The target was a DUF7678 domain-containing protein. Its binding site combined a largely acidic loop, a second loop carrying a tryptophan and a lysine, and a helix near the C-terminus.

Target sequence: MWSEGILTGPKTGVPYKYWVKHYEEGSEFGIDGGRISKLTIRRLNDHRDLCNYDRGWDVKPAGEVRAVYAMILEKYN

Starting antibody Fv: VH: EVQLQQSGAELVRPGALVKLSCKASGFSITKYALHWVKQRPEQGLELIGWINPASGGTIYDPKFQDKASITADTSSNTAYLQLSSLTSEDTAVYYCARRFNSSLDYWGQGTTLTVSS VL: DIKMTQSPSSMSASLGESVTITCKASRDVGFLLSWYQQKPWKSPKTLIYYIDLLKDGVPSRFSGSGSGQDYSLTISSLESDDTATYYCLQSESSIPTFGSGTKLELK

However plausible they look, the structures and binding effects here were computed, not measured. HC and LC mark the antibody's heavy and light chains, each numbered sequentially, and residues without either label belong to the target.

In the starting model, HC Arg99 formed a salt bridge with Asp32, which also hydrogen-bonded to HC Ser102. LC Phe31 lay against Trp57, Lys60, Pro61, Arg66 and Tyr69, while LC Asp52 paired with Arg66 and LC Glu92 with Lys60.

The first mutant was HC N52I, in CDR-H2, and its predicted binding was much stronger. The asparagine had rested on Ser27, whereas isoleucine also reached Glu28 and Gly33. Even an acidic loop offers backbone and methylene surface, which the branched side chain probably covered better. This became the parent sequence.

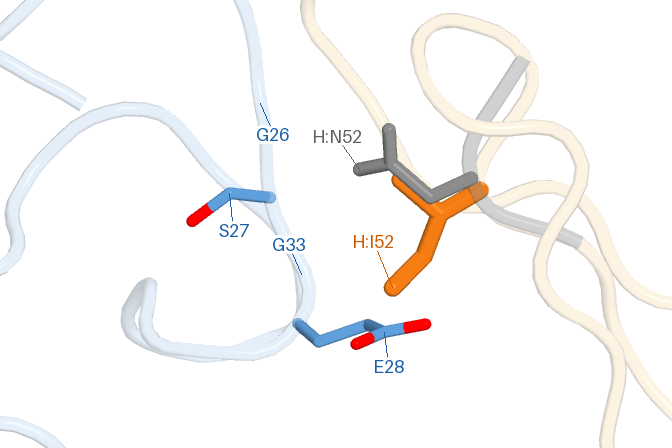
HC N52I is shown with the old side chain in gray, the new one in orange, and target Gly26, Ser27, Glu28 and Gly33 in blue. The close-ups each come from a single predicted structure, whose polar contacts are dashed; a bond that most other predictions lack is treated as absent in the text.

Pairing HC K31R with LC S91T left predicted affinity about the same. The arginine, in CDR-H1, added a salt bridge to Glu24 and a hydrogen bond to its backbone, but like the lysine it sat against positively charged Arg35. LC position 91 made no lasting contact either way. Exposed salt bridges often barely repay the cost of shedding water, which may have applied here. Neither replacement was kept.

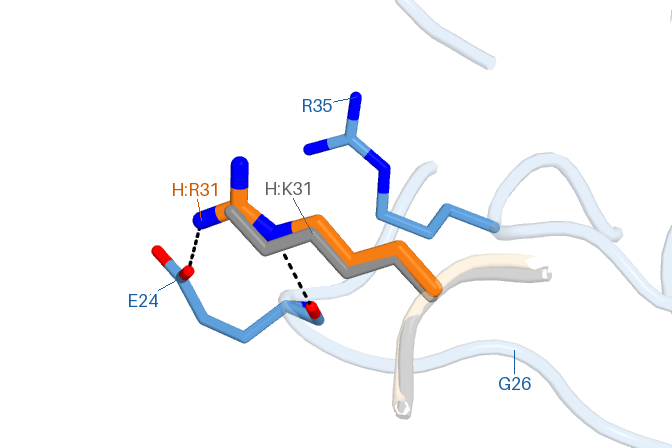
HC K31R is shown beside target Glu24, Gly26 and Arg35.

With HC F100Y, in CDR-H3, predicted binding was weaker. Phenylalanine had lain against Glu74 and Asn77. Tyrosine kept the Asn77 contact but traded packing on Glu74 for hydrogen bonds to the backbones of Leu73 and Glu74. The longer, more polar side chain apparently suited the helix end less well, so the parent sequence stood.

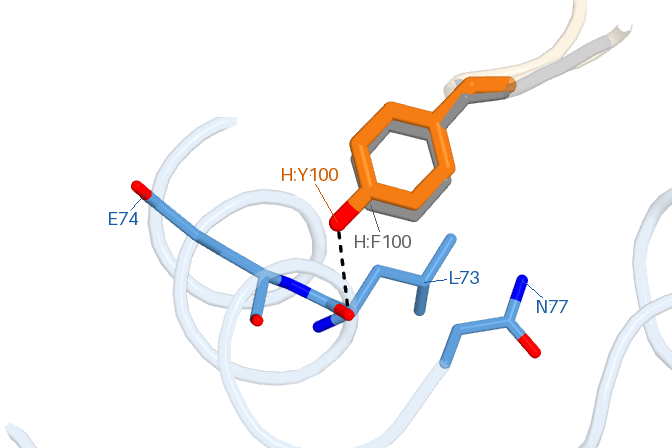
HC F100Y appears with target Leu73, Glu74 and Asn77.

The mutant carrying HC I52T and LC Y50I was expected to bind about as well as the parent sequence and was set aside. Threonine held Ser27 and Gly33 but let go of Glu28, which gained a hydrogen bond from HC Ser55. In CDR-L2, isoleucine kept the backbone bond to Arg66 and the Tyr69 contact, while packing against Arg66 instead of Ala70. Hydrogen bonds around Asp32 also shifted, so gains and losses may have cancelled.

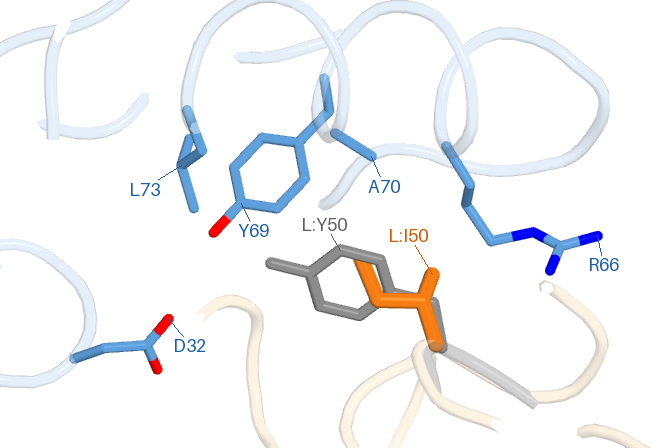
LC Y50I is drawn with target Asp32, Arg66, Tyr69, Ala70 and Leu73.

For HC K31W with HC N101L, predicted affinity decreased, and both were dropped. Tryptophan stayed against Arg35 without the charge repulsion. Leucine settled on Ala70 and Leu73, where asparagine had only grazed Asp32, Leu73 and Glu74. These seemingly favorable contacts did not explain the loss, and neither replacement could be blamed alone.

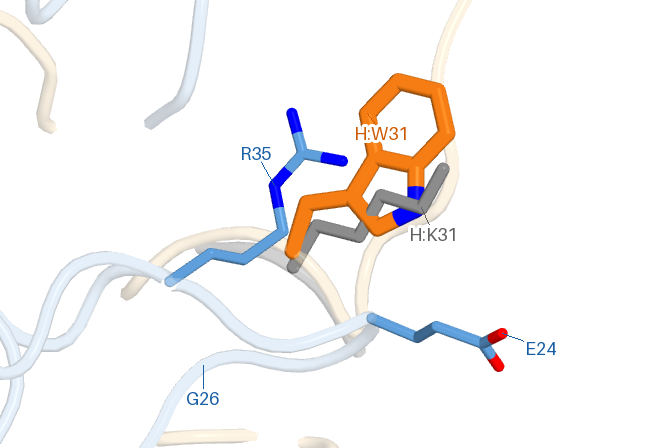
HC K31W is shown near target Glu24, Gly26 and Arg35.

HC F100L was expected to be a stronger binder and became the parent sequence. Leucine contacted Leu73 and Glu74 in place of the ring's Glu74 and Asn77. Next door, HC Asn101 now bonded through its backbone to Asp32, packed against Ala70 and hydrogen-bonded to the Ala70 backbone. The smaller side chain plausibly let CDR-H3 settle between the acidic loop and the helix.

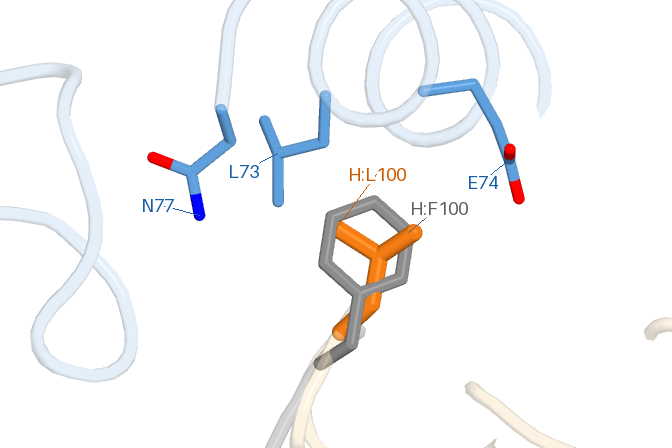
HC F100L appears beside target Leu73, Glu74 and Asn77.

LC Y50E made predicted binding weaker and was discarded. Glutamate retained the backbone bond to Arg66 and lay against Arg66 and Tyr69, but it formed no salt bridge and gave up Ala70. CDR-H3 loosened too: HC Leu100 left Glu74, HC Asn101 lost its bond to Ala70, and HC Ser102 lost its side-chain bond to Asp32. Isoleucine had made the same local contacts in a neutral double mutant, so the unpaired charge was the likelier problem.

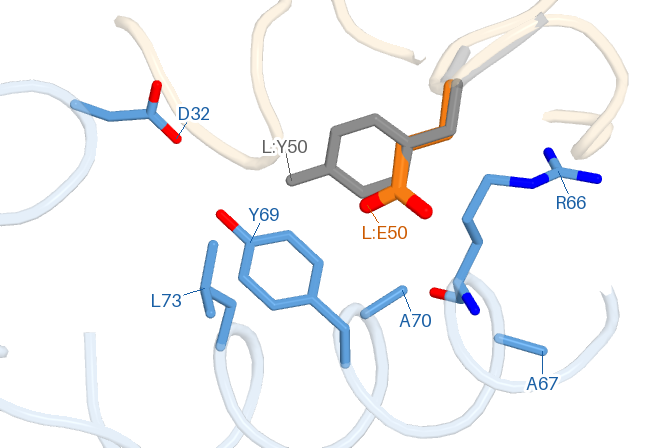
LC Y50E is shown among target Asp32, Arg66, Ala67, Tyr69, Ala70 and Leu73.

With HC N101A, predicted affinity decreased sharply. Alanine preserved the backbone bond to Asp32 but lost the hydrogen bond to Ala70 and the packing against Ala70 and Leu73. HC Leu100 also came away from Glu74, and new contacts from LC Tyr50 to Tyr69 and Leu73 did not compensate. The asparagine, which seemed to fasten CDR-H3 to the helix, was retained.

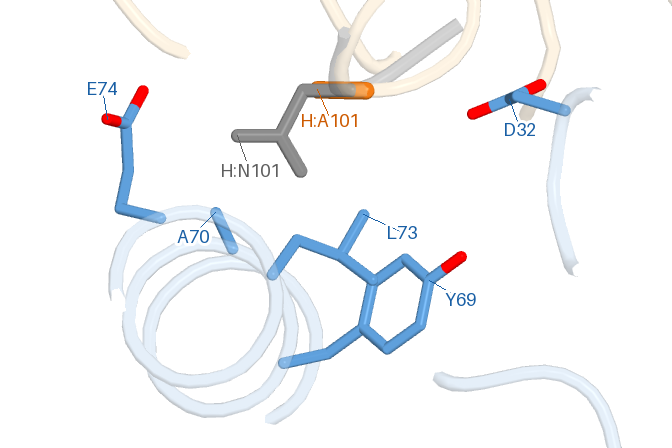
HC N101A is drawn with target Asp32, Tyr69, Ala70, Leu73 and Glu74.

The CDR-H1 mutant HC A33L was expected to be a weaker binder and was not kept. Alanine had only brushed Asp32 and Gly33, while leucine pressed against both. Across the interface, LC Phe31 lost Trp57, suggesting that the added bulk shifted how the whole Fv sat.

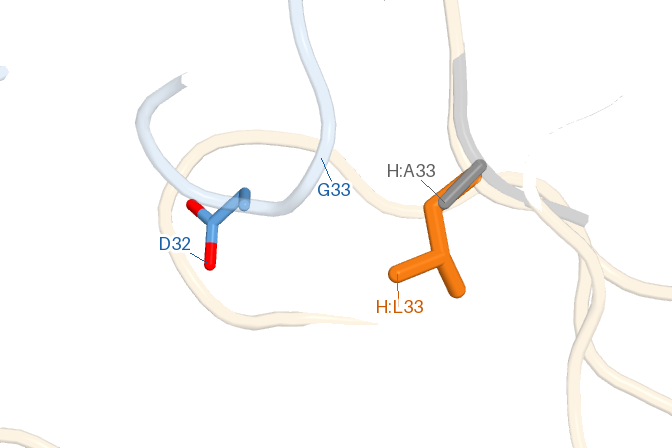
HC A33L appears next to target Asp32 and Gly33.

Combining HC R99M and HC N101S made predicted binding much weaker, leaving the parent sequence in place. Methionine still touched Asp32 but could not form the salt bridge. Serine kept only the backbone bond to Asp32, and HC Leu100 lost Leu73 and Glu74. Because shortening HC Asn101 had already been very costly alone, the salt bridge's share remained uncertain.

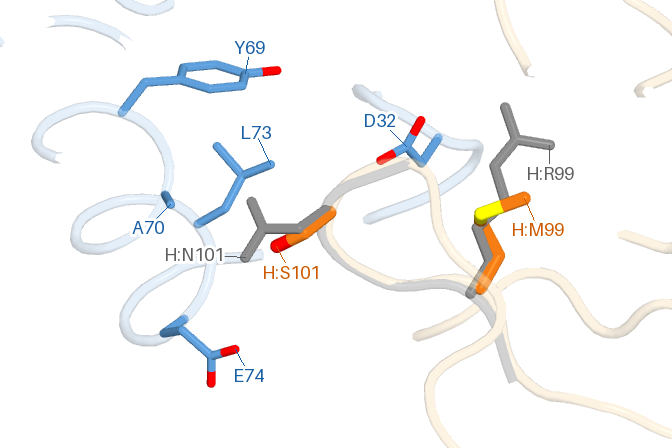
HC R99M and HC N101S are shown with target Asp32, Tyr69, Ala70, Leu73 and Glu74.

When HC K31R was paired with HC Y32F, predicted affinity increased, and both entered the parent sequence. Arginine remained against Arg35 and gained a backbone hydrogen bond to Asn77. Phenylalanine packed against Asn77, which tyrosine had scarcely reached. A closer hold on the target's last residue was a reasonable explanation, although neither replacement was tested alone.

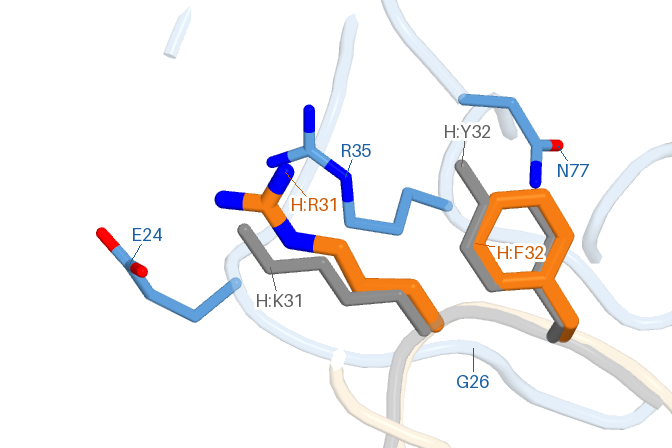
HC K31R and HC Y32F appear with target Glu24, Gly26, Arg35 and Asn77.

HC R31T with HC G57I produced little change in predicted binding and was not adopted. Threonine kept the Arg35 contact and the backbone bond to Asn77, so that bond did not require arginine. Isoleucine, in CDR-H2, leaned on Glu28, which glycine had hardly met. Together, the added packing and the removal of a like charge brought no net gain.

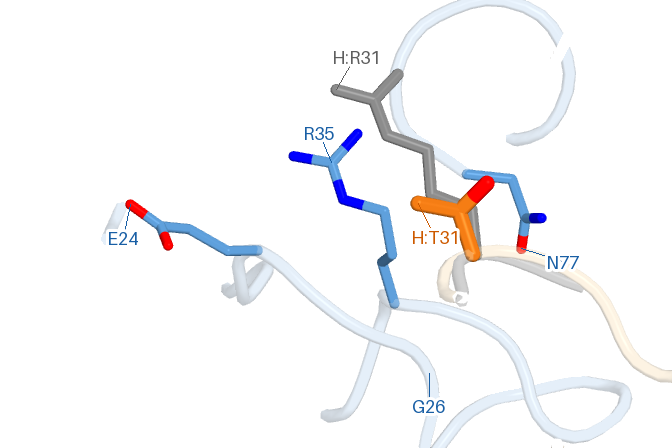
HC R31T is drawn beside target Glu24, Gly26, Arg35 and Asn77.

The mutant with HC G57L and HC L100F was expected to be a weaker binder and was dropped. The new leucine reached Glu28, and phenylalanine touched Leu73, Glu74 and Asn77, just as HC Leu100 did by then. However, HC Asn101 lost its hydrogen bonds to Asp32 and Ala70, and HC Arg31 lost its bond to Asn77. This roughly reversed the effects of HC F100L, making the ring the likelier cause.

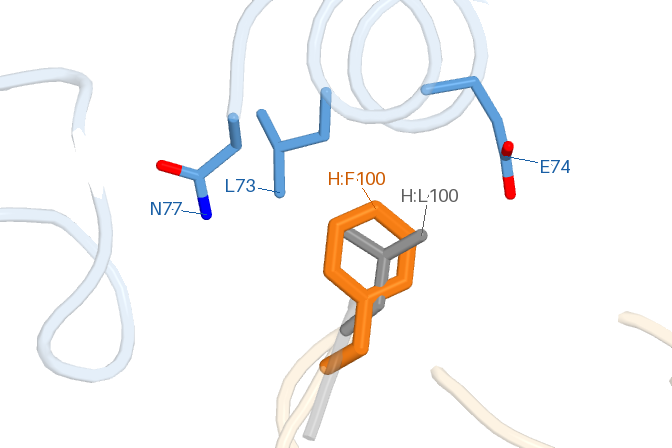
HC L100F is shown with target Leu73, Glu74 and Asn77.

For LC L53W, in CDR-L2, predicted affinity decreased greatly, so the leucine stayed. It had rested on Arg66 and Ala67, whereas tryptophan lay on Ala67 and Ala70. LC Leu32 and LC Glu92 gained packing against Lys60, but HC Leu100 lost Leu73 and Asn77, and HC Arg31 lost its Asn77 bond. The large indole may have tilted the HC away from the helix end.

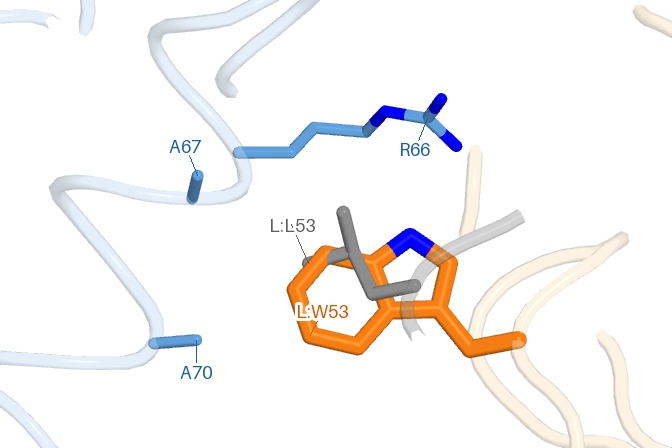
LC L53W appears beside target Arg66, Ala67 and Ala70.

HC T30V left predicted affinity essentially unchanged and was not carried forward. Both side chains lay against Glu25, and the backbone-to-backbone bond with Gly26 persisted, suggesting that the threonine hydroxyl contributed little.

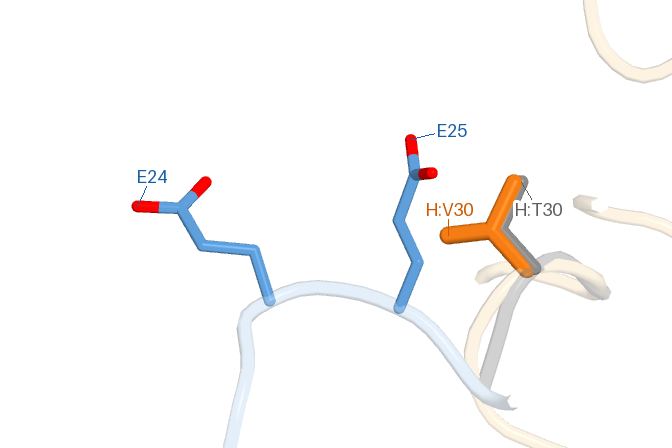
HC T30V is drawn with target Glu24 and Glu25.

The best design overall carried HC K31R, Y32F, N52I and F100L with an unchanged LC, and its predicted binding was much stronger than that of the starting Fv.

Final sequence: VH: EVQLQQSGAELVRPGALVKLSCKASGFSITRFALHWVKQRPEQGLELIGWIIPASGGTIYDPKFQDKASITADTSSNTAYLQLSSLTSEDTAVYYCARRLNSSLDYWGQGTTLTVSS VL: DIKMTQSPSSMSASLGESVTITCKASRDVGFLLSWYQQKPWKSPKTLIYYIDLLKDGVPSRFSGSGSGQDYSLTISSLESDDTATYYCLQSESSIPTFGSGTKLELK

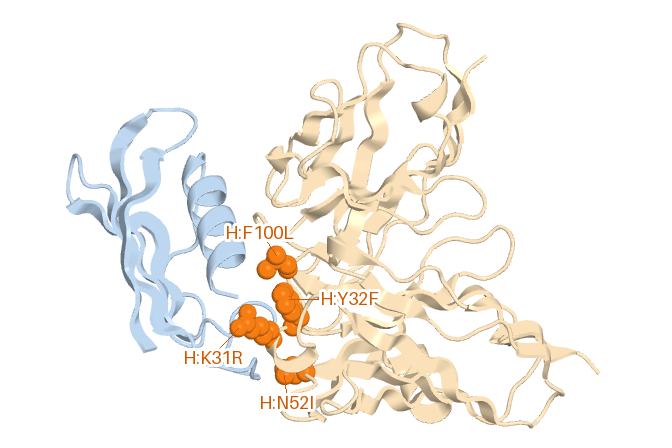
The whole final complex is shown with the target in pale blue, the binder in pale orange, and side chains that differ from the start as orange spheres.

Overall, the predictions favored a binder that held the acidic loop and the helix together. Along the loop, that meant a branched side chain at HC 52, with isoleucine best supported, and HC Arg99 and HC Ser102 facing Asp32. At the helix and C-terminus, it meant a compact hydrophobic HC Leu100, the hydrogen-bonding amide of HC Asn101, and the pair HC Arg31 and HC Phe32 against Asn77. The favored designs also kept the packing of LC Phe31, LC Tyr50 and LC Leu53 and the salt bridges of LC Asp52 and LC Glu92, although the phenylalanine and the two acids were never varied. The predictions disfavored aromatic rings at HC 100, a shortened HC 101, extra bulk at HC 33 or LC 53, and a negative charge at LC 50.